The target is a surface-adhesin protein E-like domain-containing protein from Pseudomonas; the sequence shown may be one domain of it: MTATRTPIIVCAAALPVTAMGADTPKSAQDFQDSDTWHEVFKGANDQTVSTKGAVRTDAGRYEVWFKIESPLPHICHGNAFARSPADSVICESEKRSKAESSVSYYEINCARGTSRITQSIDYNFEGEVITQSDNESAKWTRPFPDSIGEGLNRLFCKQGN

The binder is a nanobody, and both chains are numbered sequentially from the first residue shown. Starting sequence: QVQLVESGGGLVQAGGSLRLSCAASGSISDFLLAGWYRQAPGKQREVVATSTDDGKTYYADSVKGRFTISRDNDKNTVDLQMNNLKPEDTADYYCRAFLPNRRPRIRLYWGQGTQVTVSS

Here is the predicted structure of the unmutated complex.
Amino acid sequence: MTATRTPIIVCAAALPVTAMGADTPKSAQDFQDSDTWHEVFKGANDQTVSTKGAVRTDAGRYEVWFKIESPLPHICHGNAFARSPADSVICESEKRSKAESSVSYYEINCARGTSRITQSIDYNFEGEVITQSDNESAKWTRPFPDSIGEGLNRLFCKQGN
Amino acid sequence: QVQLVESGGGLVQAGGSLRLSCAASGSISDFLLAGWYRQAPGKQREVVATSTDDGKTYYADSVKGRFTISRDNDKNTVDLQMNNLKPEDTADYYCRAFLPNRRPRIRLYWGQGTQVTVSS
Repeated sequence: MTATRTPIIVCAAALPVTAMGADTPKSAQDFQDSDTWHEVFKGANDQTVSTKGAVRTDAGRYEVWFKIESPLPHICHGNAFARSPADSVICESEKRSKAESSVSYYEINCARGTSRITQSIDYNFEGEVITQSDNESAKWTRPFPDSIGEGLNRLFCKQGN
Repeated sequence: QVQLVESGGGLVQAGGSLRLSCAASGSISDFLLAGWYRQAPGKQREVVATSTDDGKTYYADSVKGRFTISRDNDKNTVDLQMNNLKPEDTADYYCRAFLPNRRPRIRLYWGQGTQVTVSS
């Protein structure tokens, strides 16, 4: 067990994509003005990535909400009666400290191949907000390969967009 | 620009019911997350129930099975139905919402609160 206690906040868009989602849109028209969440990718550890409310703000410029949903912490799996008292305490602690959902506002510049997150909110497995950020001046960066950010950029910056 | 106004608090006997409503000046269908919090005298504010825009609901363990959160798009309210009330439910209850404010940006709003007193 690697006992690293890192305070580093990982950008949600840098997390890996492992598969296409069940609702991945096939055209630019499928993205626009949706009022519902559409699952577009699978992430590591059974995470899912969905998008909502995509808008084209200019030629080659898009803005969209994306959400990463996580399953229950691993220590919480299985029957509560089979879980040791110590594991149950850890499970409840992790349900409070870990995000069940991370929701981010994502801005895309197709011409430059860059993107940024300007707003985000995380809420835990008890529906409590645990982190929130708002940075209208967030820097534009190129997404890492095989990341959620790269996947989103490719979905919106497809040929013809 | 969105204002949240709570109503429905009051005095009720143990075992009774109350329905709290949180009226919003903007559309609640746009609320990413909305919920009810409470603060009892001398205690920290705690989450009671929350509702997400994709229909998920969350409840504190102490209220599961007794309280129900819902969104009423016709009345533009986020409601908390509280059944089988207990004296330990006595608190100030606050509505909280997260919503885009022009060009989908998350903004946090709190209401002013409504008092609930449950007598034995």

Every structure, gain, loss and tie described here is a computed estimate, not a laboratory measurement.

## Round 1: positions 58 and 105

The starting nanobody is the first template. This round makes two replacements, Tyr58→Arg in CDR2 and Arg105→Tyr in CDR3. In the template, the binder's Tyr58 hydrogen-bonds to the target's Glu100 and lies against Tyr123, Phe125, Glu126 and Gly127. The binder's Arg105 sits among target acids, with salt bridges to Glu107, Asp134 and Glu136, a hydrogen bond to Thr118, and packing on Gln119 and Glu136.

In the Tyr58→Arg, Arg105→Tyr variant, recognition of the target is predicted to be much poorer, so the template stays as it is. The model can't place this variant reliably, which leaves no new contacts to read. A likely factor is that tyrosine has no positive charge to offer the acids around position 105, though the pair doesn't show how much each replacement costs.

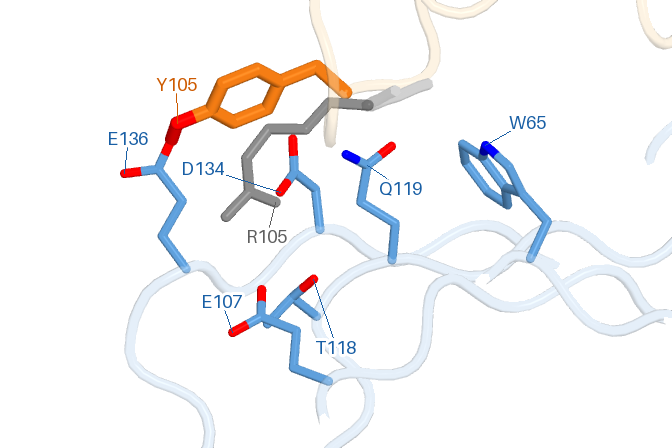
Close-up of Arg105→Tyr, with the old side chain in gray, the new one in orange and target residues including Trp65, Glu107, Asp134 and Glu136 in blue. Each close-up shows one of several predicted models, with close polar atoms joined by dashes; the text counts only contacts that most of the models share.

## Round 2: positions 56 and 103

Next come Lys56→Phe in CDR2 and Arg103→Phe in CDR3. Both template residues are positively charged and both meet acids on the target: Lys56 forms salt bridges with Glu69 and Glu100, and Arg103 forms one with Glu63.

If the binder is edited by Lys56→Phe and Arg103→Phe, it is predicted to bind the target far less strongly. The template is unchanged. Again there is no dependable pose, so any new contacts are unknown. The probable problem is that phenylalanine is neutral and can't replace either salt bridge; which loss matters more is left open.

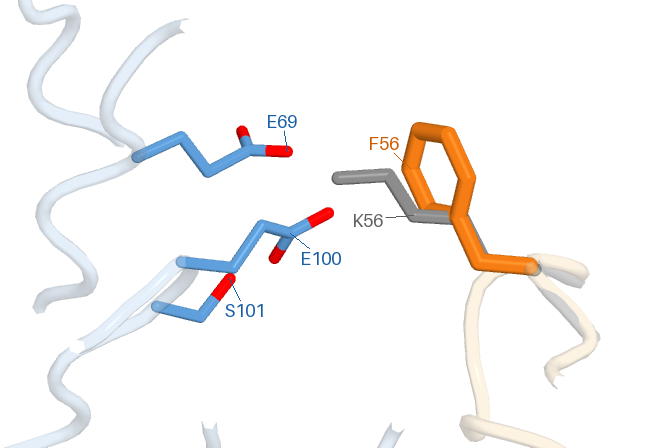
Close-up of Lys56→Phe, laid onto the earlier design's pose, with the target's Glu69, Glu100 and Ser101.

## Round 3: positions 58 and 98

This round returns to position 58 with Tyr58→Asn and adds Phe98→Tyr in CDR3. Tyr58 has the contacts described in round 1, a hydrogen bond to the target's Glu100 and a broad packing surface. Phe98 packs on two hydrophobic target residues, Ile121 and Val129.

After Tyr58→Asn and Phe98→Tyr, the binder is predicted to show a gain in affinity over the template, and both replacements are carried forward. Asn58 keeps only the packing on Glu126, while Tyr98 still covers Ile121 and Val129. Nearby, the binder's Leu33 now also reaches Gly127, Lys56 also packs on Glu100, and the Thr50 side chain moves its hydrogen bond from the backbone of Gly127 to that of Glu126. Tyrosine probably suits position 98 because it keeps an aromatic ring there, but the contacts don't say which replacement brings the gain.

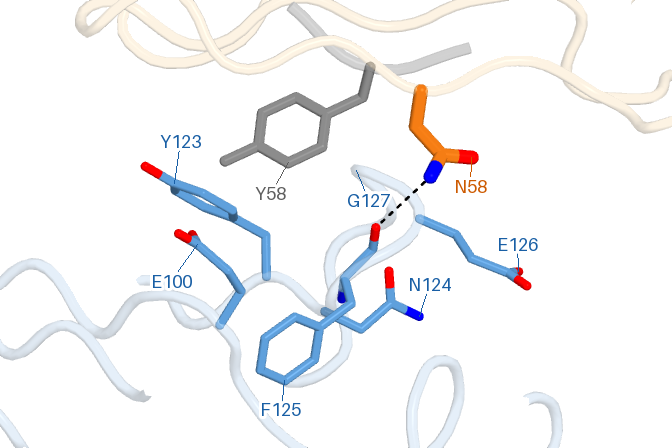
Close-up of Tyr58→Asn, with target residues including Glu100, Tyr123, Phe125, Glu126 and Gly127.

## Round 4: positions 56 and 58

Now the replacements are Lys56→Arg and Asn58→Tyr, both in CDR2. The first keeps the positive charge; the second restores the starting residue. In the template, Lys56 holds salt bridges to the target's Glu69 and Glu100 and packs on Glu100, while Asn58 touches only Glu126.

Now, when it comes to Lys56→Arg with Asn58→Tyr, binding to the target is predicted to get worse, and the template from round 3 stands. Oddly, the contact list looks richer. Arg56 keeps both salt bridges and adds hydrogen bonds to Ser101 and Tyr123, though it also sits near the target's like-charged Lys67. Tyr58 regains its hydrogen bond to Glu100 and packs on Glu100, Phe125, Glu126 and Gly127. Elsewhere, Leu33 loses Gly127, and Thr50 switches back to the backbone of Gly127. These contacts don't explain the loss.

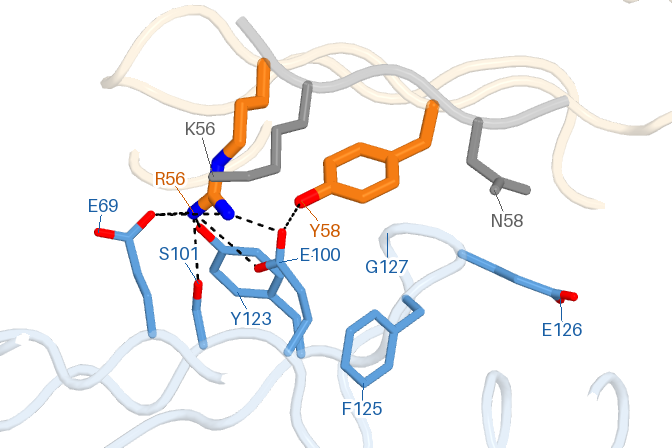
Close-up of Lys56→Arg and Asn58→Tyr, with target residues including Glu69, Glu100, Tyr123 and Glu126.

## Round 5: position 106

A single replacement this time: Ile106→Gln in CDR3. The side chain of Ile106 rests on the target's Trp65 and Ile121, and its backbone hydrogen-bonds to Gln119 and Gln132.

In the Ile106→Gln variant, recognition of the target is predicted to be much poorer, and the template doesn't change. The model settles on no trustworthy pose. Because nothing else is altered, the predicted loss belongs to this replacement alone. The likely reason is polarity: glutamine is a poor match for the greasy surface of Trp65 and Ile121.

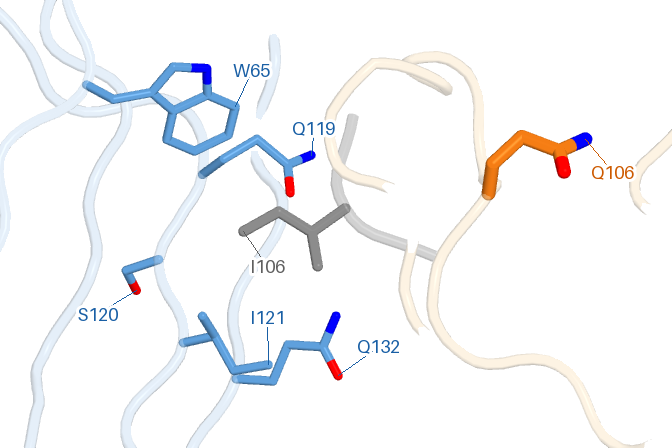
Close-up of Ile106→Gln, laid onto the earlier design's pose, with target residues including Trp65, Gln119, Ile121 and Gln132.

## Round 6: positions 103 and 105

Two CDR3 arginines are replaced, Arg103→Ile and Arg105→Tyr. In the current template Arg103 has no lasting contact with the target, while Arg105 forms a salt bridge with Glu136.

If the binder is edited by Arg103→Ile and Arg105→Tyr, it is predicted to bind the target far less strongly. The template is kept. No clear pose emerges for the variant. As in round 1, the loss of positive charge beside the target's acids at position 105 is a plausible cause, but Arg103 changes too, so its share can't be ruled out.

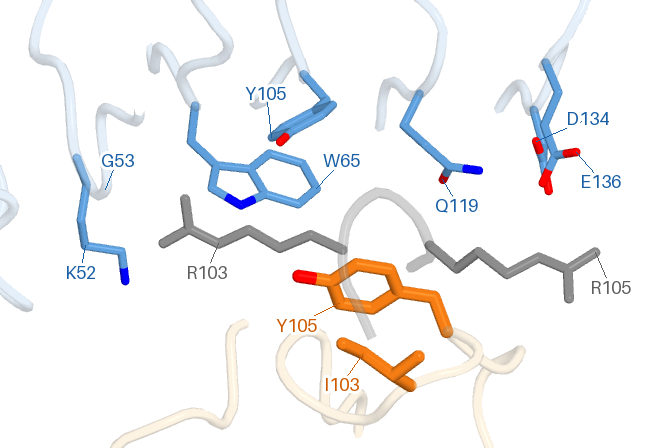
Close-up of Arg103→Ile and Arg105→Tyr, laid onto the earlier design's pose, with target residues including Trp65, Gln119, Asp134 and Glu136.

## Round 7: positions 53 and 54

Two neighboring CDR2 acids are replaced, Asp53→Thr and Asp54→Gly. Asp53 hydrogen-bonds to the target's Trp37 and forms a salt bridge with Lys52. Asp54 forms a salt bridge with Lys67, although the target's Glu69, which is also negative, is close by.

After Asp53→Thr and Asp54→Gly, the binder is predicted to show a large loss in affinity relative to the template, which therefore stays. The modelled complex is too uncertain to give contacts. Both replacements remove a negative charge facing a target lysine, which probably accounts for at least part of the loss, but the two positions aren't separated.

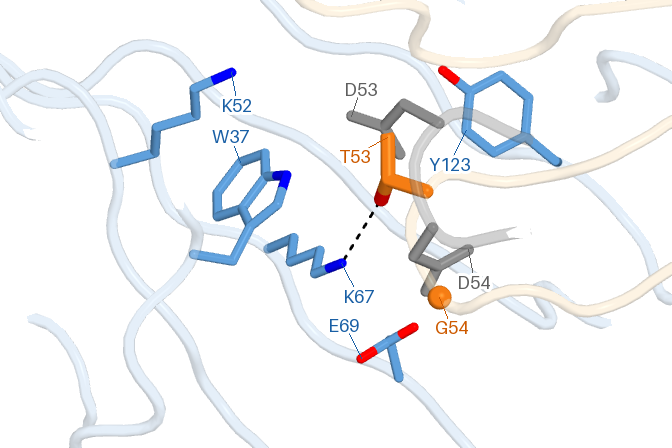
Close-up of Asp53→Thr and Asp54→Gly, with target residues including Trp37, Lys52, Lys67 and Glu69.

## Round 8: positions 98 and 104

The replacements are Tyr98→Leu and Pro104→Asp, both in CDR3. Tyr98 packs on the target's Ile121 and Val129, and Pro104 packs on the target's Tyr105.

Now, when it comes to Tyr98→Leu with Pro104→Asp, binding to the target is predicted to get much worse, so neither is carried forward. This variant does have a readable pose. Leu98 still touches Ile121 but no longer Val129. Asp104 gives up the packing on Tyr105, and its backbone hydrogen-bonds to Gln119. The binder's Arg102 gains a salt bridge with Asp35, while Lys56 stops packing on Glu100. The lost hydrophobic coverage may contribute, though it seems a modest change for so large a predicted drop.

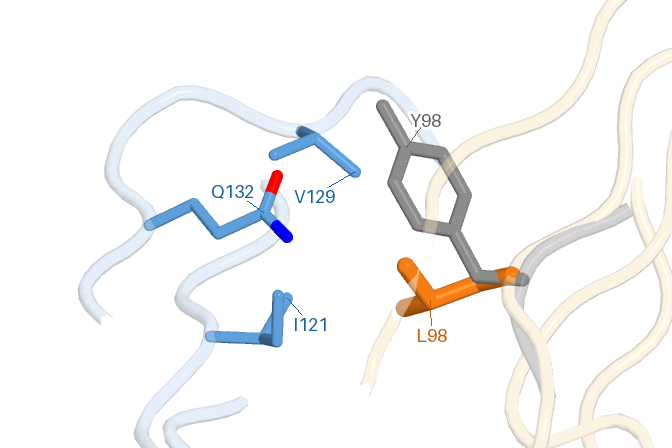
Close-up of Tyr98→Leu, with the target's Ile121, Val129 and Gln132.

## Round 9: positions 58 and 106

This round pairs Asn58→Val in CDR2 with Ile106→Thr in CDR3. Asn58 packs on the target's Glu126. Ile106 covers Trp65 and Ile121, with backbone hydrogen bonds to Gln119 and Gln132.

In the Asn58→Val, Ile106→Thr variant, recognition of the target is predicted to be much poorer, and the template remains in place. Its pose can't be relied on. Threonine is smaller and more polar than isoleucine, so it probably fills the space against Trp65 and Ile121 less well; the part played by Val58 is unknown.

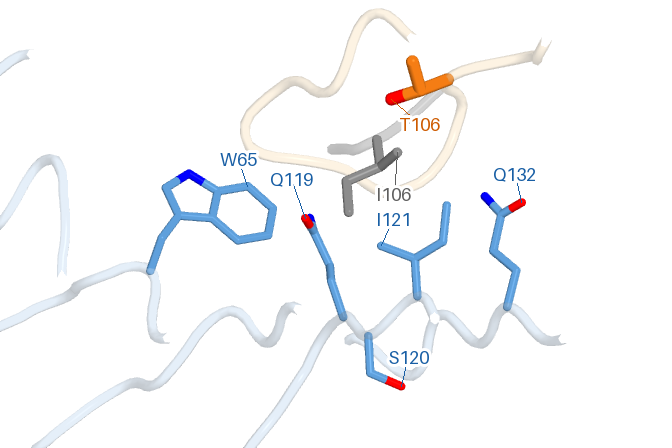
Close-up of Ile106→Thr, with target residues including Trp65, Gln119, Ile121 and Gln132.

## Round 10: positions 98 and 106

Tyr98→Val and Ile106→Gln are tried together. These two CDR3 residues share a target neighbor: Tyr98 packs on Ile121 and Val129, and Ile106 packs on Trp65 and Ile121.

If the binder is edited by Tyr98→Val and Ile106→Gln, it is predicted to bind the target far less strongly, and the template is retained. There is no well-defined pose. Ile106→Gln is already predicted to be very costly by itself in round 5, so it is probably enough to explain this result, and the round says little about valine at position 98.

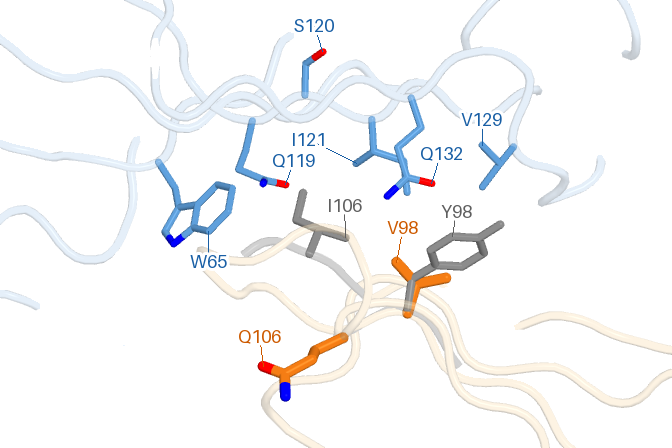
Close-up of Tyr98→Val and Ile106→Gln, laid onto the earlier design's pose, with target residues including Trp65, Gln119, Ile121 and Val129.

## Round 11: positions 33 and 98

Here Leu33→Met in CDR1 joins Tyr98→Arg in CDR3. Leu33 packs on the target's Tyr123 and Gly127, and Tyr98 on Ile121 and Val129.

After Leu33→Met and Tyr98→Arg, the binder is predicted to show a large loss in affinity relative to the template, which is unchanged. The model offers no pose worth interpreting. The likelier culprit is arginine, which brings a charge to a hydrophobic patch, but methionine isn't tested separately.

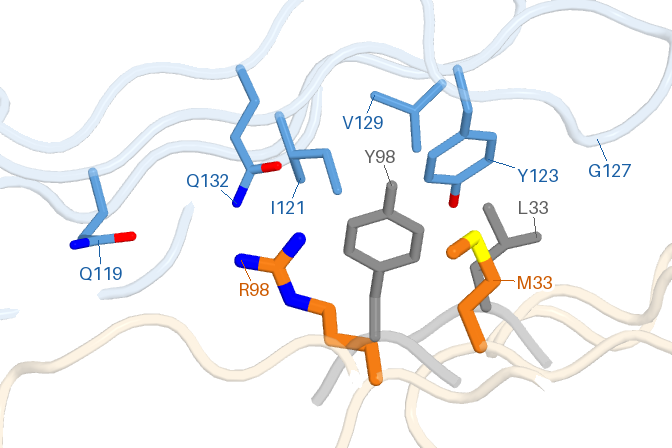
Close-up of Leu33→Met and Tyr98→Arg, laid onto the earlier design's pose, with target residues including Ile121, Tyr123, Gly127 and Val129.

## Round 12: position 30

Another single replacement: Asp30→Asn in CDR1. Asp30 makes no lasting contact with the target. The change removes a negative charge while keeping a side chain of similar size.

Now, when it comes to Asp30→Asn, binding to the target is predicted to get better, and Asn30 joins the template. Asn30 makes no steady contact either, and the only listed difference is that Leu33 no longer packs on Gly127. The contacts therefore don't explain the gain.

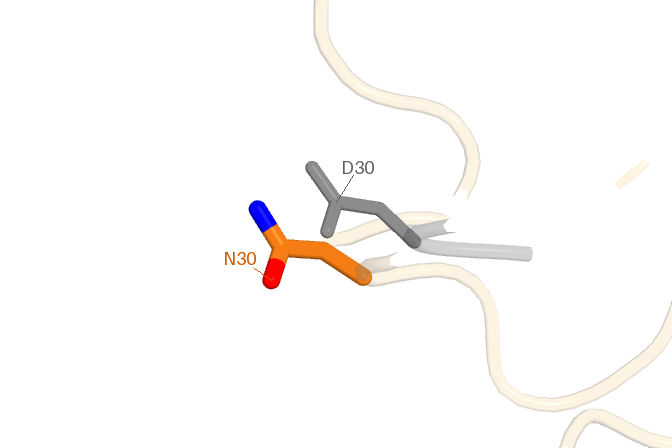
Close-up of Asp30→Asn, where no target residue is close enough to be drawn.

## Round 13: positions 58 and 100

Asn58→Tyr appears again, this time with Pro100→Ile in CDR3. Asn58 packs on the target's Glu126, and Pro100 has no steady contact in the current template.

In the Asn58→Tyr, Pro100→Ile variant, recognition of the target is predicted to be better, and both replacements are carried forward. Tyr58 packs on Glu126, just as Asn58 does, without recovering its earlier hydrogen bond to Glu100. Ile100 now packs on Trp65. That added hydrophobic contact is a reasonable explanation, although the pair leaves the credit shared.

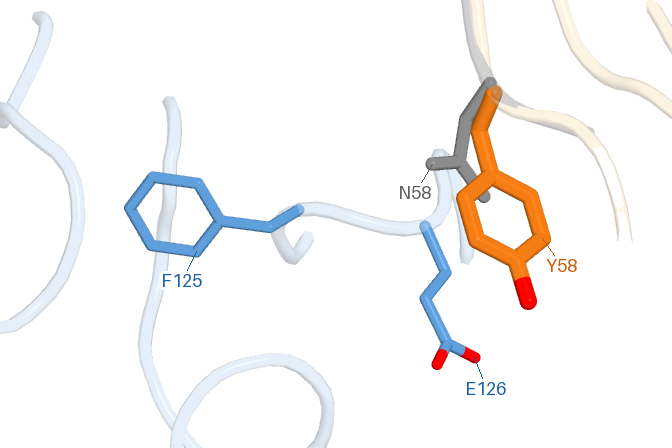
Close-up of Asn58→Tyr, with the target's Phe125 and Glu126.

## Round 14: positions 31 and 52

The replacements are Phe31→Met in CDR1 and Thr52→Asp in CDR2. Phe31 has no steady contact with the target, while Thr52 packs on Tyr123.

If the binder is edited by Phe31→Met and Thr52→Asp, it is predicted to bind the target more strongly, so both enter the template. Met31 still touches nothing steadily. Asp52 keeps the packing on Tyr123 and adds a hydrogen bond to it, despite sitting near the like-charged Glu100. The new hydrogen bond may help, but a contribution from Met31 can't be excluded.

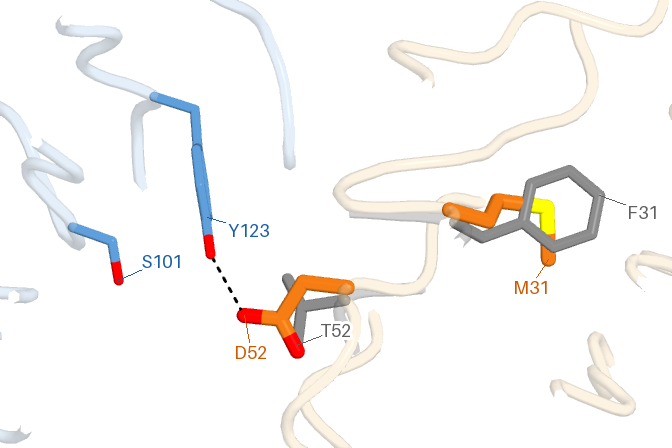
Close-up of Phe31→Met and Thr52→Asp, with the target's Ser101 and Tyr123.

## Round 15: positions 56 and 105

Lys56→Asn and Arg105→His come together. Lys56 packs on the target's Glu69 and Glu100 and forms salt bridges with both, with Lys67 nearby as a like charge. Arg105 forms salt bridges with Asp134 and Glu136 and packs on Gln119 and Glu136.

After Lys56→Asn and Arg105→His, the binder is predicted to show a large loss in affinity relative to the template, which stays as it is. Asn56 keeps just a hydrogen bond to Glu100, and His105 a hydrogen bond to Glu136 plus packing on it. The binder's Tyr37 loses its contacts with Glu128, and Thr50 its hydrogen bond to the backbone of Glu126, while Asn30 gains one to Lys52. The loss of salt bridges at both positions is the likely reason.

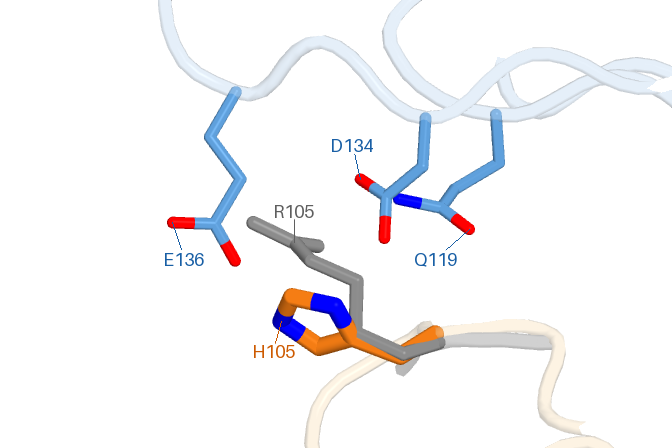
Close-up of Arg105→His, with the target's Gln119, Asp134 and Glu136.

## Round 16: positions 52 and 58

Asp52→Leu and Tyr58→Ile put aliphatic side chains at two CDR2 positions. Asp52 hydrogen-bonds to the target's Tyr123 and packs on it, close to Glu100. Tyr58 packs on Glu126.

Now, when it comes to Asp52→Leu with Tyr58→Ile, binding to the target is predicted to get worse, and the template is kept. Leu52 packs on Glu100 and Tyr123 but loses the hydrogen bond, and Ile58 still packs on Glu126. Tyr37 again loses Glu128, and Thr50 the backbone of Glu126. Asn30 gains a hydrogen bond to Lys52, and Asp53 a salt bridge with Lys67, while Asp54 now sits near Glu100. Losing a polar partner for Tyr123 may matter, but the rearrangement around it clouds the picture.

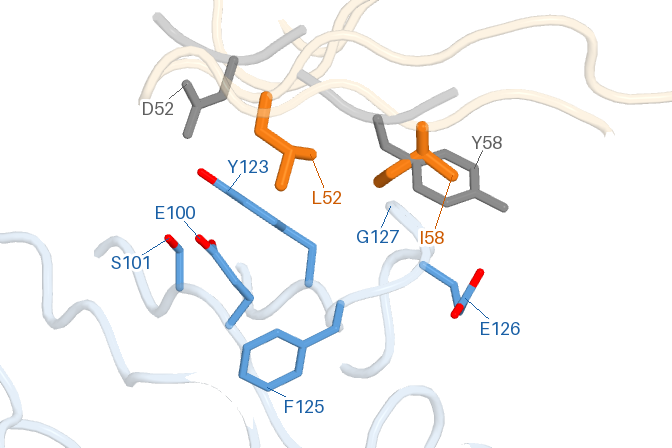
Close-up of Asp52→Leu and Tyr58→Ile, with target residues including Glu100, Tyr123, Phe125 and Glu126.

## Where the design ends up

The overall best is the round 14 design, predicted to be far better than the start. It carries Asp30→Asn, Phe31→Met, Thr52→Asp, Phe98→Tyr and Pro100→Ile; position 58 is tyrosine again. Final sequence: QVQLVESGGGLVQAGGSLRLSCAASGSISNMLLAGWYRQAPGKQREVVATSDDDGKTYYADSVKGRFTISRDNDKNTVDLQMNNLKPEDTADYYCRAYLINRRPRIRLYWGQGTQVTVSS

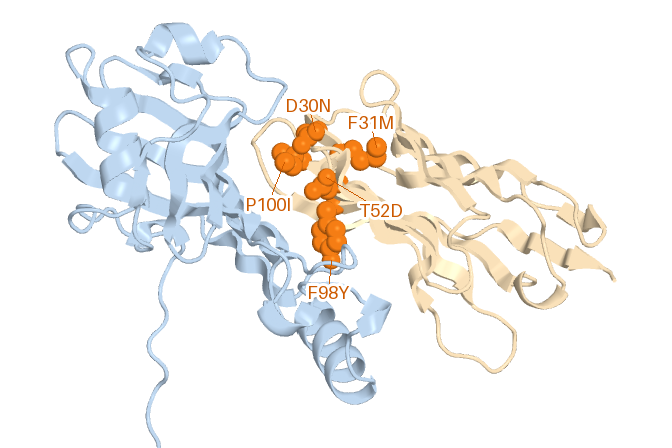
The whole final complex, with the target in pale blue, the binder in pale orange and the side chains that differ from the start as orange spheres.

## What this target wants from a binder

The predictions favor a binder that matches a hydrophobic patch flanked by charges. The clearest lesson is at position 106: keep isoleucine against the target's Trp65 and Ile121. Glutamine alone is predicted to be very costly there, and threonine fares badly in a pair. Position 98 faces Ile121 and Val129 and seems to favor an aromatic residue; leucine, valine and arginine all appear in much poorer variants, though never alone. Isoleucine at 100 looks useful for reaching Trp65, with the same caution about pairing.

Around that patch, charge needs to be matched. Position 105 favors arginine facing Asp134 and Glu136, since every variant with tyrosine or histidine there is predicted to be much poorer. Position 56 favors lysine facing Glu69 and Glu100; phenylalanine and asparagine appear in large losses, and even arginine in a plain one. Asp53 and Asp54 are best kept together opposite Lys52 and Lys67. All of these come from paired replacements, so the individual contributions remain uncertain.

Aspartate at 52 can hydrogen-bond to Tyr123 and looks preferable to leucine. Position 58 is less settled: asparagine and tyrosine both occur in improved designs, while arginine, valine and isoleucine occur only in poorer ones. Asparagine at 30 is favored on its own evidence, but for no visible reason.

What to avoid, then, is placing polar or charged side chains against Trp65, Ile121 and Val129, or giving up the charges that face the target's acids and lysines. A longer contact list isn't a safe guide by itself, as round 4 shows.